# Editing a minibinder against a DUF11 protein

The target is a DUF11 domain-containing protein from Sphingomonadales, possibly just one domain of it: MRFPSTFGIAAATAVLAFTAPARAETPLELVGYVKLEKVTTTAAGERQVEWVEPELVVPGDRLIFGTRFANRGEVPIERFVVSNPVPASVSVTAELDPAVLVSVDGGANWGKLAELEIGAPDGTRRAATPGDVTNVRWILPAIAPGESGTLEFPVTVR

The starting binder has 65 residues: MDKQAKELEKFLKKLYAQTKNPDLKEIAEYLLKEIKKGPNEEEKEKIISLIIILMKYMNFYEQID

Here is the predicted structure of the unmutated complex.
């Protein structure tokens, strides 16, 4: 699959045609998605959140990055790992589930955010913050036959 | 090259090296060339938006023993 030659910056709204690698008959389905938070107020003054597919984002926008999984097979899938990079243009938010495993060093070391540190050039260390996260990861001990779910992490655009 | 552009370049180089998806590899290479042209702020915003939209193709997975 090739994206259009007119992809350039001016054509950022173009629909890109992707095909997954040839994975016909794969028992595990994995589908990534991105949602942009739209906050509206009802006529009654109630705050409502709508999640939409992004086209353009600006600093301050809130997003959810996610993966849907489904075991379409008849056998459990055990010890399955999903990971995602975090682009430098976004910052993980404090709403990140504290049990999610993260990296602050490009995937070299993994742990819960609260347990990680960042080394400084002067040899000192500081506690990691959500904005330091470079990667997120989930370890699924088992995905039962017919089981489906989502794995999500929240970010803001920097 | 400014700080934001350097960060985009770093991310795209790592994506290029790590992905097994040839289409995503080709897109990363294209965006790296666009970044080297010195995009203005509007052009960078569009590059960032595209990278964010393409995050749906950047899940990596494996089964561990």
């Amino acid at each position: 699959m090739r994206f259009p030659s007119t992809f350039g910056i001016a054509a950022a709204t173009a629909v890109l045609a992707f095909t997954a690698p040839a994975r016909a008959e794969t028992p595990l389905e994995l589908v990534g998605y991105v949602k942009l938070e739209k906050v509206t107020t009802t006529a009654a003054g109630e705050r409502q959140v709508e999640w939409v597919e992004p086209e353009l984002v600006v600093p301050g926008d809130r997003l959810i990055f996610g993966t849907r999984f489904a075991n379409r097979g008849e056998v459990p899938i055990e010890r399955f790992v999903v990971s995602n990079p975090v682009p430098a243009s976004v910052s993980v938010t404090a709403e990140l589930d504290p049990a999610v495993l993260v990296s602050v060093d490009g995937g070299a070391n993994w742990g819960k955010l609260a347990e990680l540190e960042i080394g400084a050039p002067d040899g000192t260390r500081r506690a990691a913050t959500p904005g330091d996260v470079t990667n997120v990861r989930w370890i699924l001990p088992a995905i039962a036959p017919g089981e489906s779910g989502t794995l999500e992490f929240p970010v803001t655009v920097r | 090259m400014d700080k934001q552009a350097k960060e985009l370049e770093k991310f795209l180089k790592k994506l290029y090296a790590q992905t097994k998806n040839p289409d995503l590899k080709e897109i990363a290479e294209y965006l790296l060339k666009e970044i080297k042209k010195g995009p203005n702020e509007e052009e960078k915003e569009k590059i960032i938006s595209l990278i964010i939209i393409l995050m749906k193709y950047m899940n990596f997975y494996e089964q561990i023993d």

The site combines strands and loops. The binder's third helix lies against target loop P54 to V57 and the hydrophobic strand residues L63 and F65. A short binder strand, residues 60 to 64, pairs with target R79 to S83. The first helix reaches target P85 to A88, and the second touches the target's N-terminal stretch.

All structures and binding effects here are computed estimates that only experiments could confirm. Each step edits the binder and is compared with the baseline, the best design up to that point.

## Step 1: K56M

Binder K56, in the third helix, rests against target G32 and Y33. The K56M variant is predicted to bind much less strongly and is not carried forward.

The variant cannot be placed reliably on the target. Methionine keeps a long, flexible chain but lacks the charged tip, so that tip may matter, although lysine shows no salt bridge here.

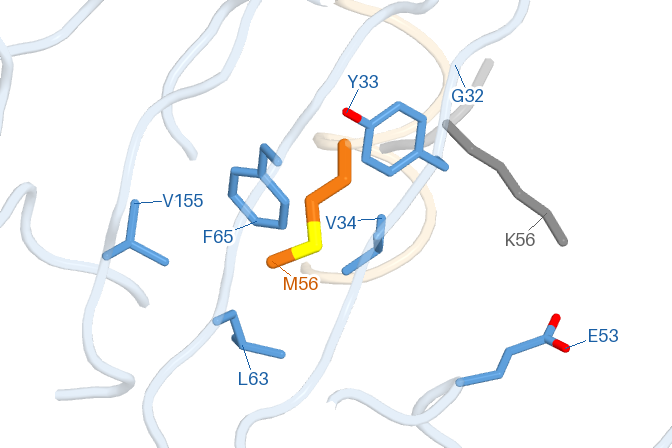
K56M, with the variant laid onto the earlier design's position, shows the old side chain in gray, the new in orange and target residues, including G32, Y33 and V34, in blue. These views use one predicted model apiece and draw its polar contacts as dashes; the description keeps to bonds found in a majority of the models.

## Step 2: I52V and D65E

Binder I52, in the third helix, sits among target V57, L63, F65 and V90. The backbone of the binder's last residue, D65, hydrogen-bonds to target R79. With both edits introduced, predicted affinity holds roughly steady, and the baseline stays.

V52 loses V90 but keeps the other neighbours, E65 only grazes R79, and binder E45 picks up target L56. The hydrophobic patch seems to tolerate a smaller branched residue, at least in this pairing.

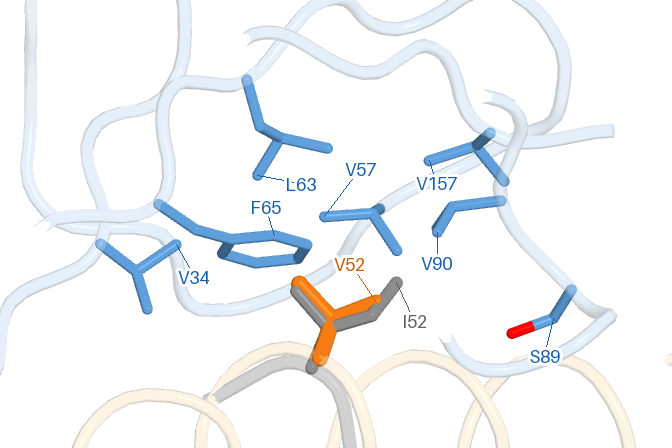
I52V is shown with target V57, L63, F65 and V90.

## Step 3: E43L and L50Y

In the binder's third helix, E43 brushes target I9 and L50 contacts target F7. For modelled binding, the pair is strongly detrimental and is dropped.

No dependable complex emerges. Tyrosine may crowd the space leucine filled, or losing a surface charge may hurt; the two effects cannot be separated.

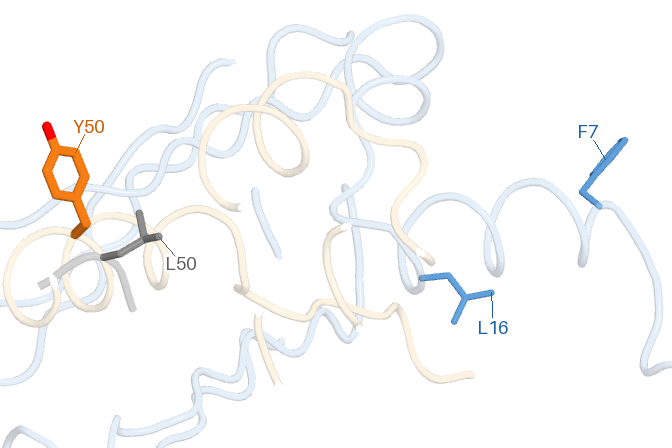
L50Y is shown with target F7 and L16.

## Step 4: Y57F

Binder Y57, in the third helix, has no lasting contact with the target. The Y57F variant is expected to bind about as strongly, leaving the baseline unchanged.

F57 makes no lasting contact either, so the hydroxyl probably contributes little.

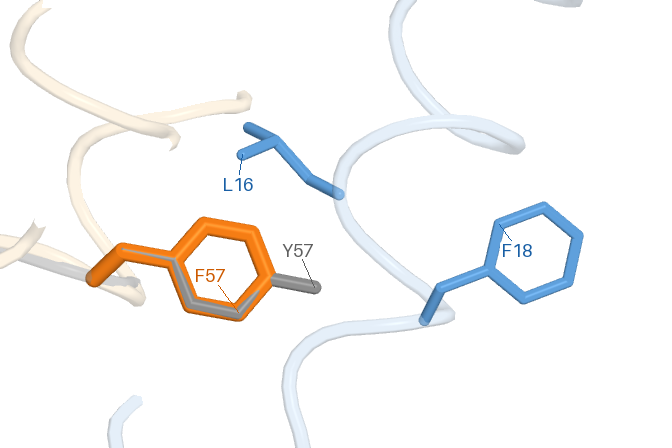
Y57F is shown with target L16 and F18.

## Step 5: E7Y

Binder E7, in the first helix, leans on target A88. With E7Y introduced, predicted affinity falls sharply, and glutamate stays.

The binder's placement becomes uncertain. A bulky, neutral ring may fit poorly beside this loop, but there are no reliable contacts to confirm that.

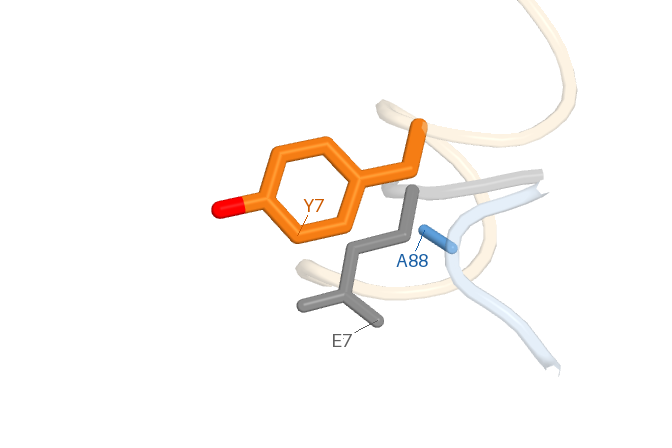
E7Y is shown with target A88.

## Step 6: N59F

Binder N59, in the loop between the third helix and the strand, only skims target T67, V82, S83 and N84. For predicted binding, N59F is beneficial, and it enters the baseline.

F59 lies against target L30, G32 and T67. Because glycine has no side chain, G32 plausibly leaves room for a flat ring, which can cover surface that the small, polar asparagine left unused.

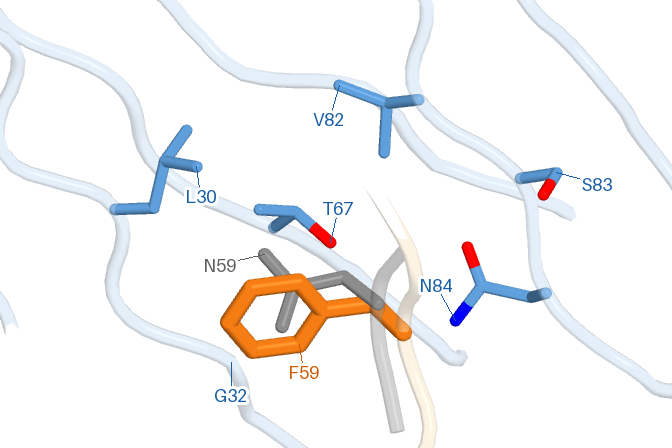
N59F is shown with target L30, G32, T67 and V82 to N84.

## Step 7: F60S

Binder F60 opens the strand, pairing its backbone with target S83 while its ring touches target P85. The F60S variant is predicted to bind more strongly, so the baseline now carries N59F and F60S.

S60 keeps the backbone pairing and gives up P85. Binder F11 also loses target V86, and binder I64 loses a backbone hydrogen bond to target R79. These losses do not explain the gain, though they suggest that position 60 serves mainly through its backbone.

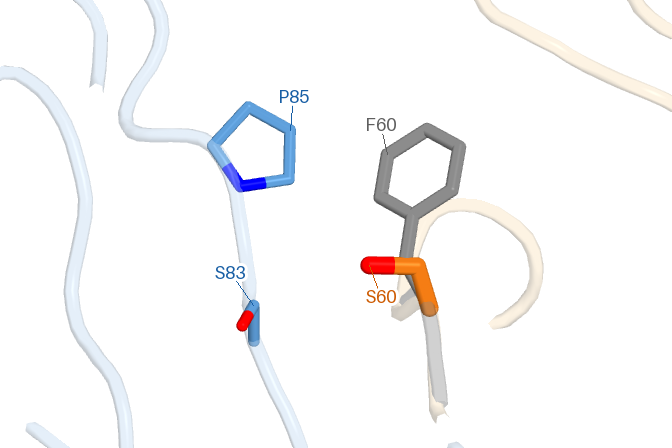
F60S is shown with target S83 and P85.

## Step 8: L24A and Q63N

Binder L24, in the second helix, has no persistent target contact, while Q63, in the strand, hydrogen-bonds to the backbone of target E78. With these edits, computed affinity drops steeply, and neither is kept.

N63 retains the bond, but the binder shifts, and its E7, K14 and K46 lose target A88, G106 and F7, respectively. Alanine may weaken the binder's own core, or the shorter asparagine may pull the strand out of place.

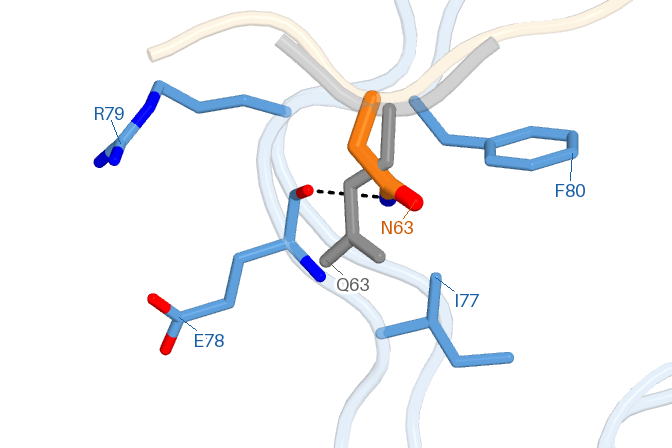
Q63N is shown with target I77 to F80.

## Step 9: M55Q

Binder M55, in the third helix, nestles against target F65 and P87. For modelled binding, M55Q is very detrimental, and methionine stays.

Q55 touches the same residues, but the binder moves. It gains contacts with target I9, V15 and L16, while binder F11 leaves target P85 and P87 and binder K14 loses target G106. A polar amide is probably a poor partner for phenylalanine and proline rings.

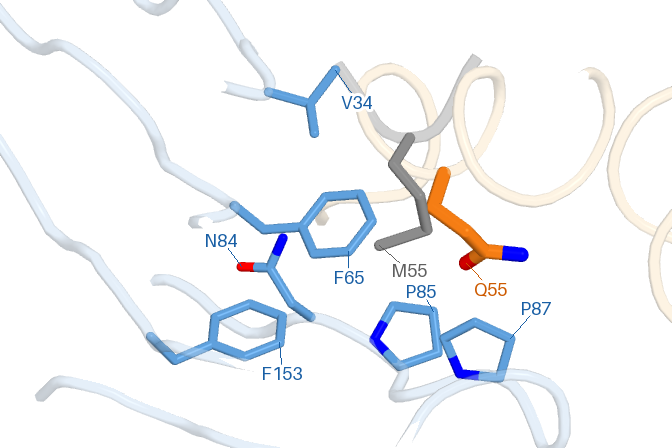
M55Q is shown with target V34, F65, P85 and P87.

## Step 10: S49T

Binder S49, in the third helix, touches target L56 and hydrogen-bonds to the backbone of target V57. The S49T variant is expected to bind about as strongly, and the baseline is unchanged.

T49 preserves both interactions, although binder I53 loses target E55. Threonine keeps a hydroxyl, and its extra methyl group seems to fit in this arrangement.

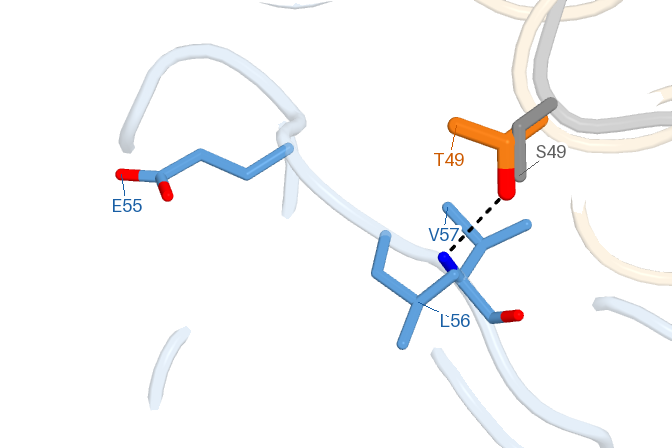
S49T is shown with target E55, L56 and V57.

## Step 11: Q4I

Binder Q4, early in the first helix, makes no regular contact with the target. With Q4I introduced, predicted affinity falls a long way, and the edit is set aside.

I4 just reaches target A88, S89 and R158. The binder shifts, and its I51 loses target P87. The hydrophobic side chain may favor a less suitable placement of the helix.

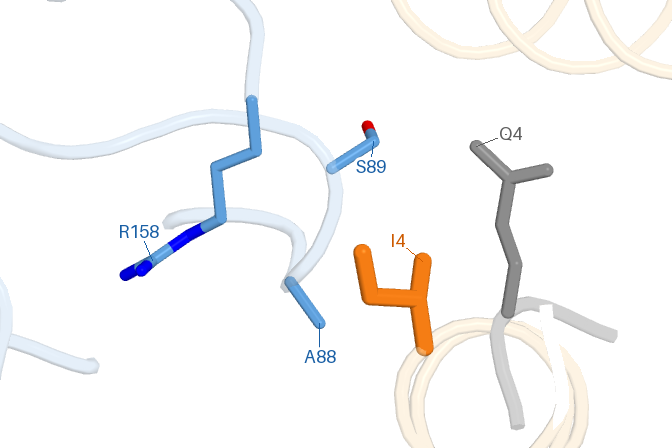
Q4I is shown with target A88, S89 and R158.

## Step 12: Q4I and D65Q

In the baseline, binder Q4 stays clear of the target and binder D65 only grazes target R79. For predicted binding, the pair is detrimental and is not adopted.

I4 now rests on target A88 and S89, and the backbone of Q65 hydrogen-bonds to R79. The binder shifts again, its L8 gaining target S89 while its F11, K14 and K46 lose contacts. The penalty is milder than for Q4I alone, suggesting that D65Q helps in this background.

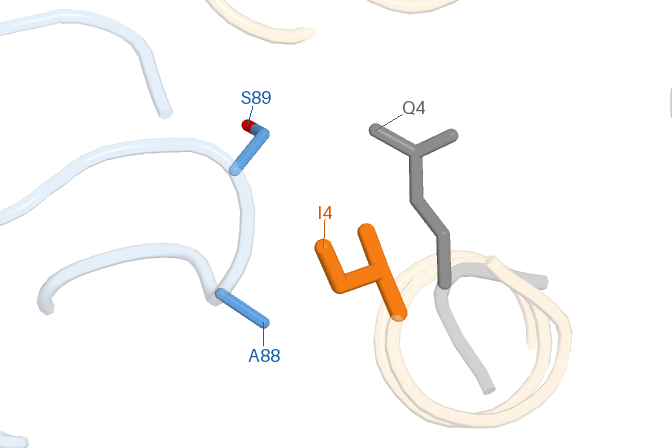
Q4I is shown with target A88 and S89.

## Step 13: F11Y and D65Q

Binder F11, in the first helix, lies over target P85 and P87, and binder D65 sits loosely by target R79. The double variant is predicted to bind more strongly, and both edits join N59F and F60S in the baseline.

Y11 keeps both prolines, and Q65 remains marginal at R79. The binder resettles: its Q4 meets target A88, and its E7 trades side-on contact with A88 for contact with P87 and a hydrogen bond to the A88 backbone. Binder K14 and K46 lose target G106 and F7. The new seating of the first helix may explain the gain, but neither edit can be credited alone.

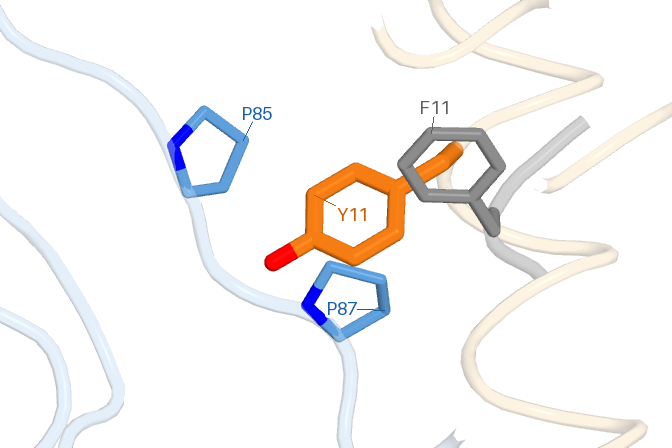
F11Y is shown with target P85 and P87, the old binder laid onto the new position.

## Step 14: L12F and I64D

Binder L12, in the first helix, makes no sustained target contact. Binder I64 pairs its backbone with target R79 and lies against R79 and V81. With both edits, modelled affinity falls heavily, and the baseline stays.

F12 makes no sustained contact either. D64 keeps the pairing and forms a salt bridge with R79, but loses V81. The binder shifts, and its Q4 and E7 lose their hold on target P87 and A88. An exposed salt bridge may not repay lost hydrophobic contact, or F12 may disturb the binder's fold.

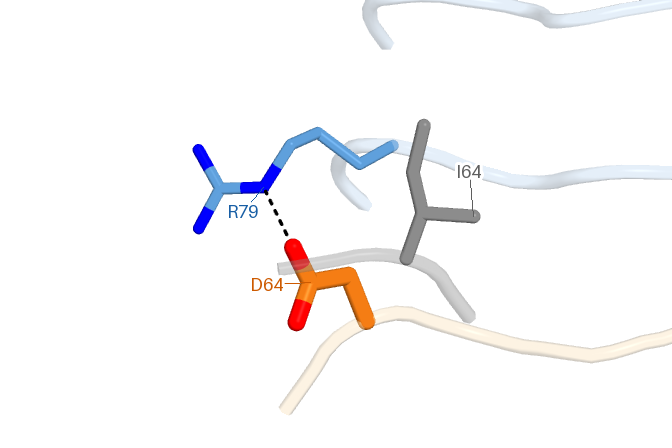
I64D is shown with target R79, the old binder laid onto the new position.

## Step 15: M55Q

In the present baseline, binder M55 contacts target F65, P85 and P87. For computed binding, M55Q is detrimental and is left out.

Q55 touches target V34, F65 and P87 and hydrogen-bonds to the P85 backbone. The binder shifts, adding third-helix contacts but losing those of its Q4 and E7 with target P87 and A88. The hydrogen bond may soften the penalty relative to step 9, yet both results suggest a preference for a nonpolar side chain.

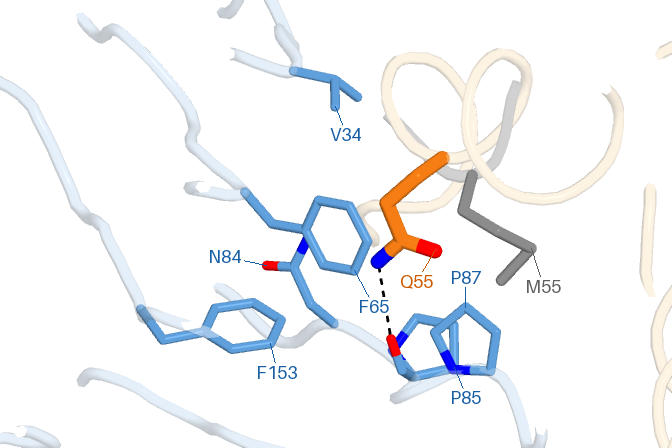
M55Q is shown with target V34, F65, P85 and P87.

## Step 16: F59M

The ring of binder F59 covers target L30, G32 and T67. The F59M variant is predicted to bind far less strongly, so phenylalanine remains.

M59 reaches those residues and target V31 too, but binder K56 loses target F65 and binder E62 loses its side contact with target V81. Since phenylalanine outperforms both asparagine and methionine, a rigid, flat ring probably matters beyond hydrophobicity alone.

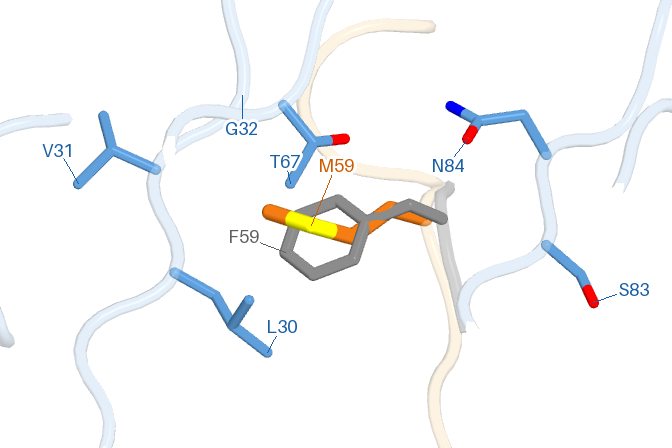
F59M is shown with target L30 to G32 and T67, the old binder laid onto the new position.

## Step 17: S49T and I64D

Binder S49 now touches target V57 and hydrogen-bonds to its backbone, while binder I64 pairs with target R79 and contacts R79 and V81. With these edits, expected affinity drops markedly, and neither is retained.

T49 keeps its hydrogen bond but leans on target L56, and D64 all but leaves R79. The binder shifts, its I52 gaining target L63 and F65 as its Q4 and E7 lose their loop contacts. Either edit could be responsible.

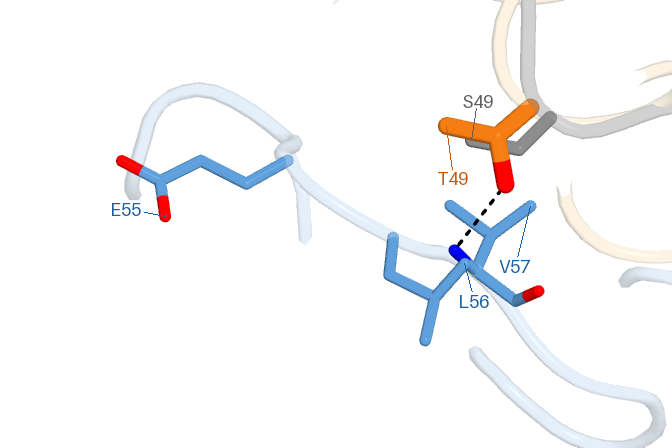
S49T is shown with target E55, L56 and V57, the old binder laid onto the new position.

## Step 18: S49T

Binder S49, which touches and hydrogen-bonds to target V57, is now edited alone. For predicted binding, S49T is strongly detrimental, and serine stays.

T49 again keeps the bond and leans on target L56, and the binder shifts much as in step 17. Its Q4 loses target A88, and its E7 loses target P87 and the A88 hydrogen bond. S49T could therefore account for that step's loss without I64D. The same edit is neutral in step 10, so the extra methyl group may conflict specifically with the seating adopted in step 13.

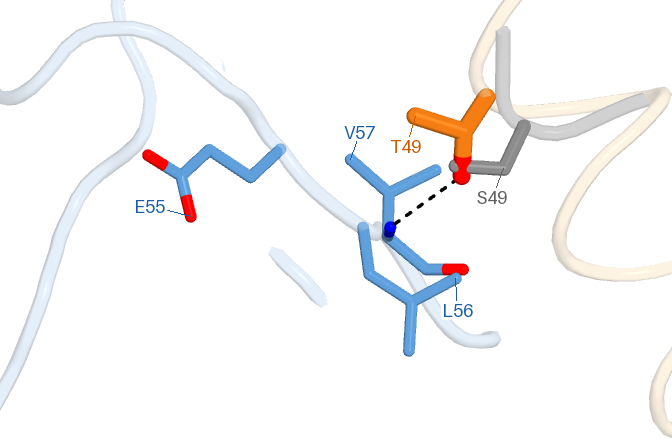
S49T is shown with target E55, L56 and V57.

## The resulting design

The best design overall comes from step 13 and carries F11Y, N59F, F60S and D65Q. It is predicted to bind far better than the starting binder, with a confidently modelled interface.

Its sequence is: MDKQAKELEKYLKKLYAQTKNPDLKEIAEYLLKEIKKGPNEEEKEKIISLIIILMKYMFSYEQIQ

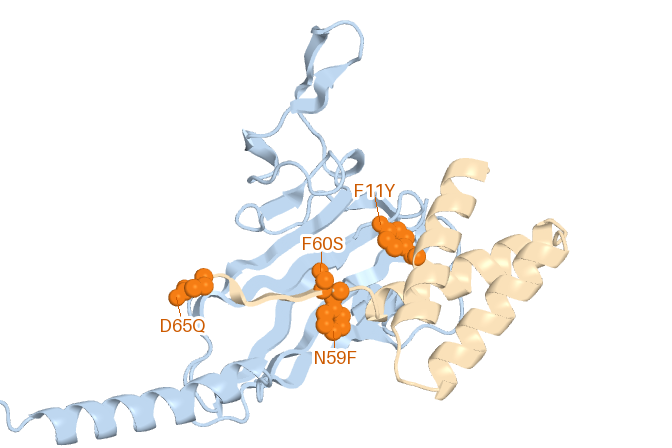
The whole final complex shows the target in pale blue, the binder in pale orange and the side chains that differ from the start as orange spheres.

## What this target wants from a binder

The predictions favor a binder strand paired with target R79, V81 and S83 through positions 64, 62 and 60. Serine is preferred to phenylalanine at 60. The best design also uses Y61 against target L30 and F80, Q63 at the target E78 backbone, and I64 against target V81. Just before the strand, position 59 favors an aromatic ring over target L30, G32 and T67.

In the third helix, the models favor nonpolar methionine at 55 against target F65, P85 and P87, and lysine at 56 beside target G32 to V34. Branched hydrophobic residues at 52 and 53 meet target V57, and a small serine at 49 bonds to its backbone. In the first helix, they favor polar Q4 and E7 by target A88, with an aromatic residue at 11 over the target's prolines.

The predictions argue against isoleucine at 4, tyrosine at 7, glutamine at 55, methionine at 56 or 59, and threonine at 49 in the final arrangement. Aspartate at 64 appears only in unfavorable pairs, so its own effect is unresolved. Several edits add a local contact yet lower predicted affinity, so judge each one by how the whole binder sits afterwards.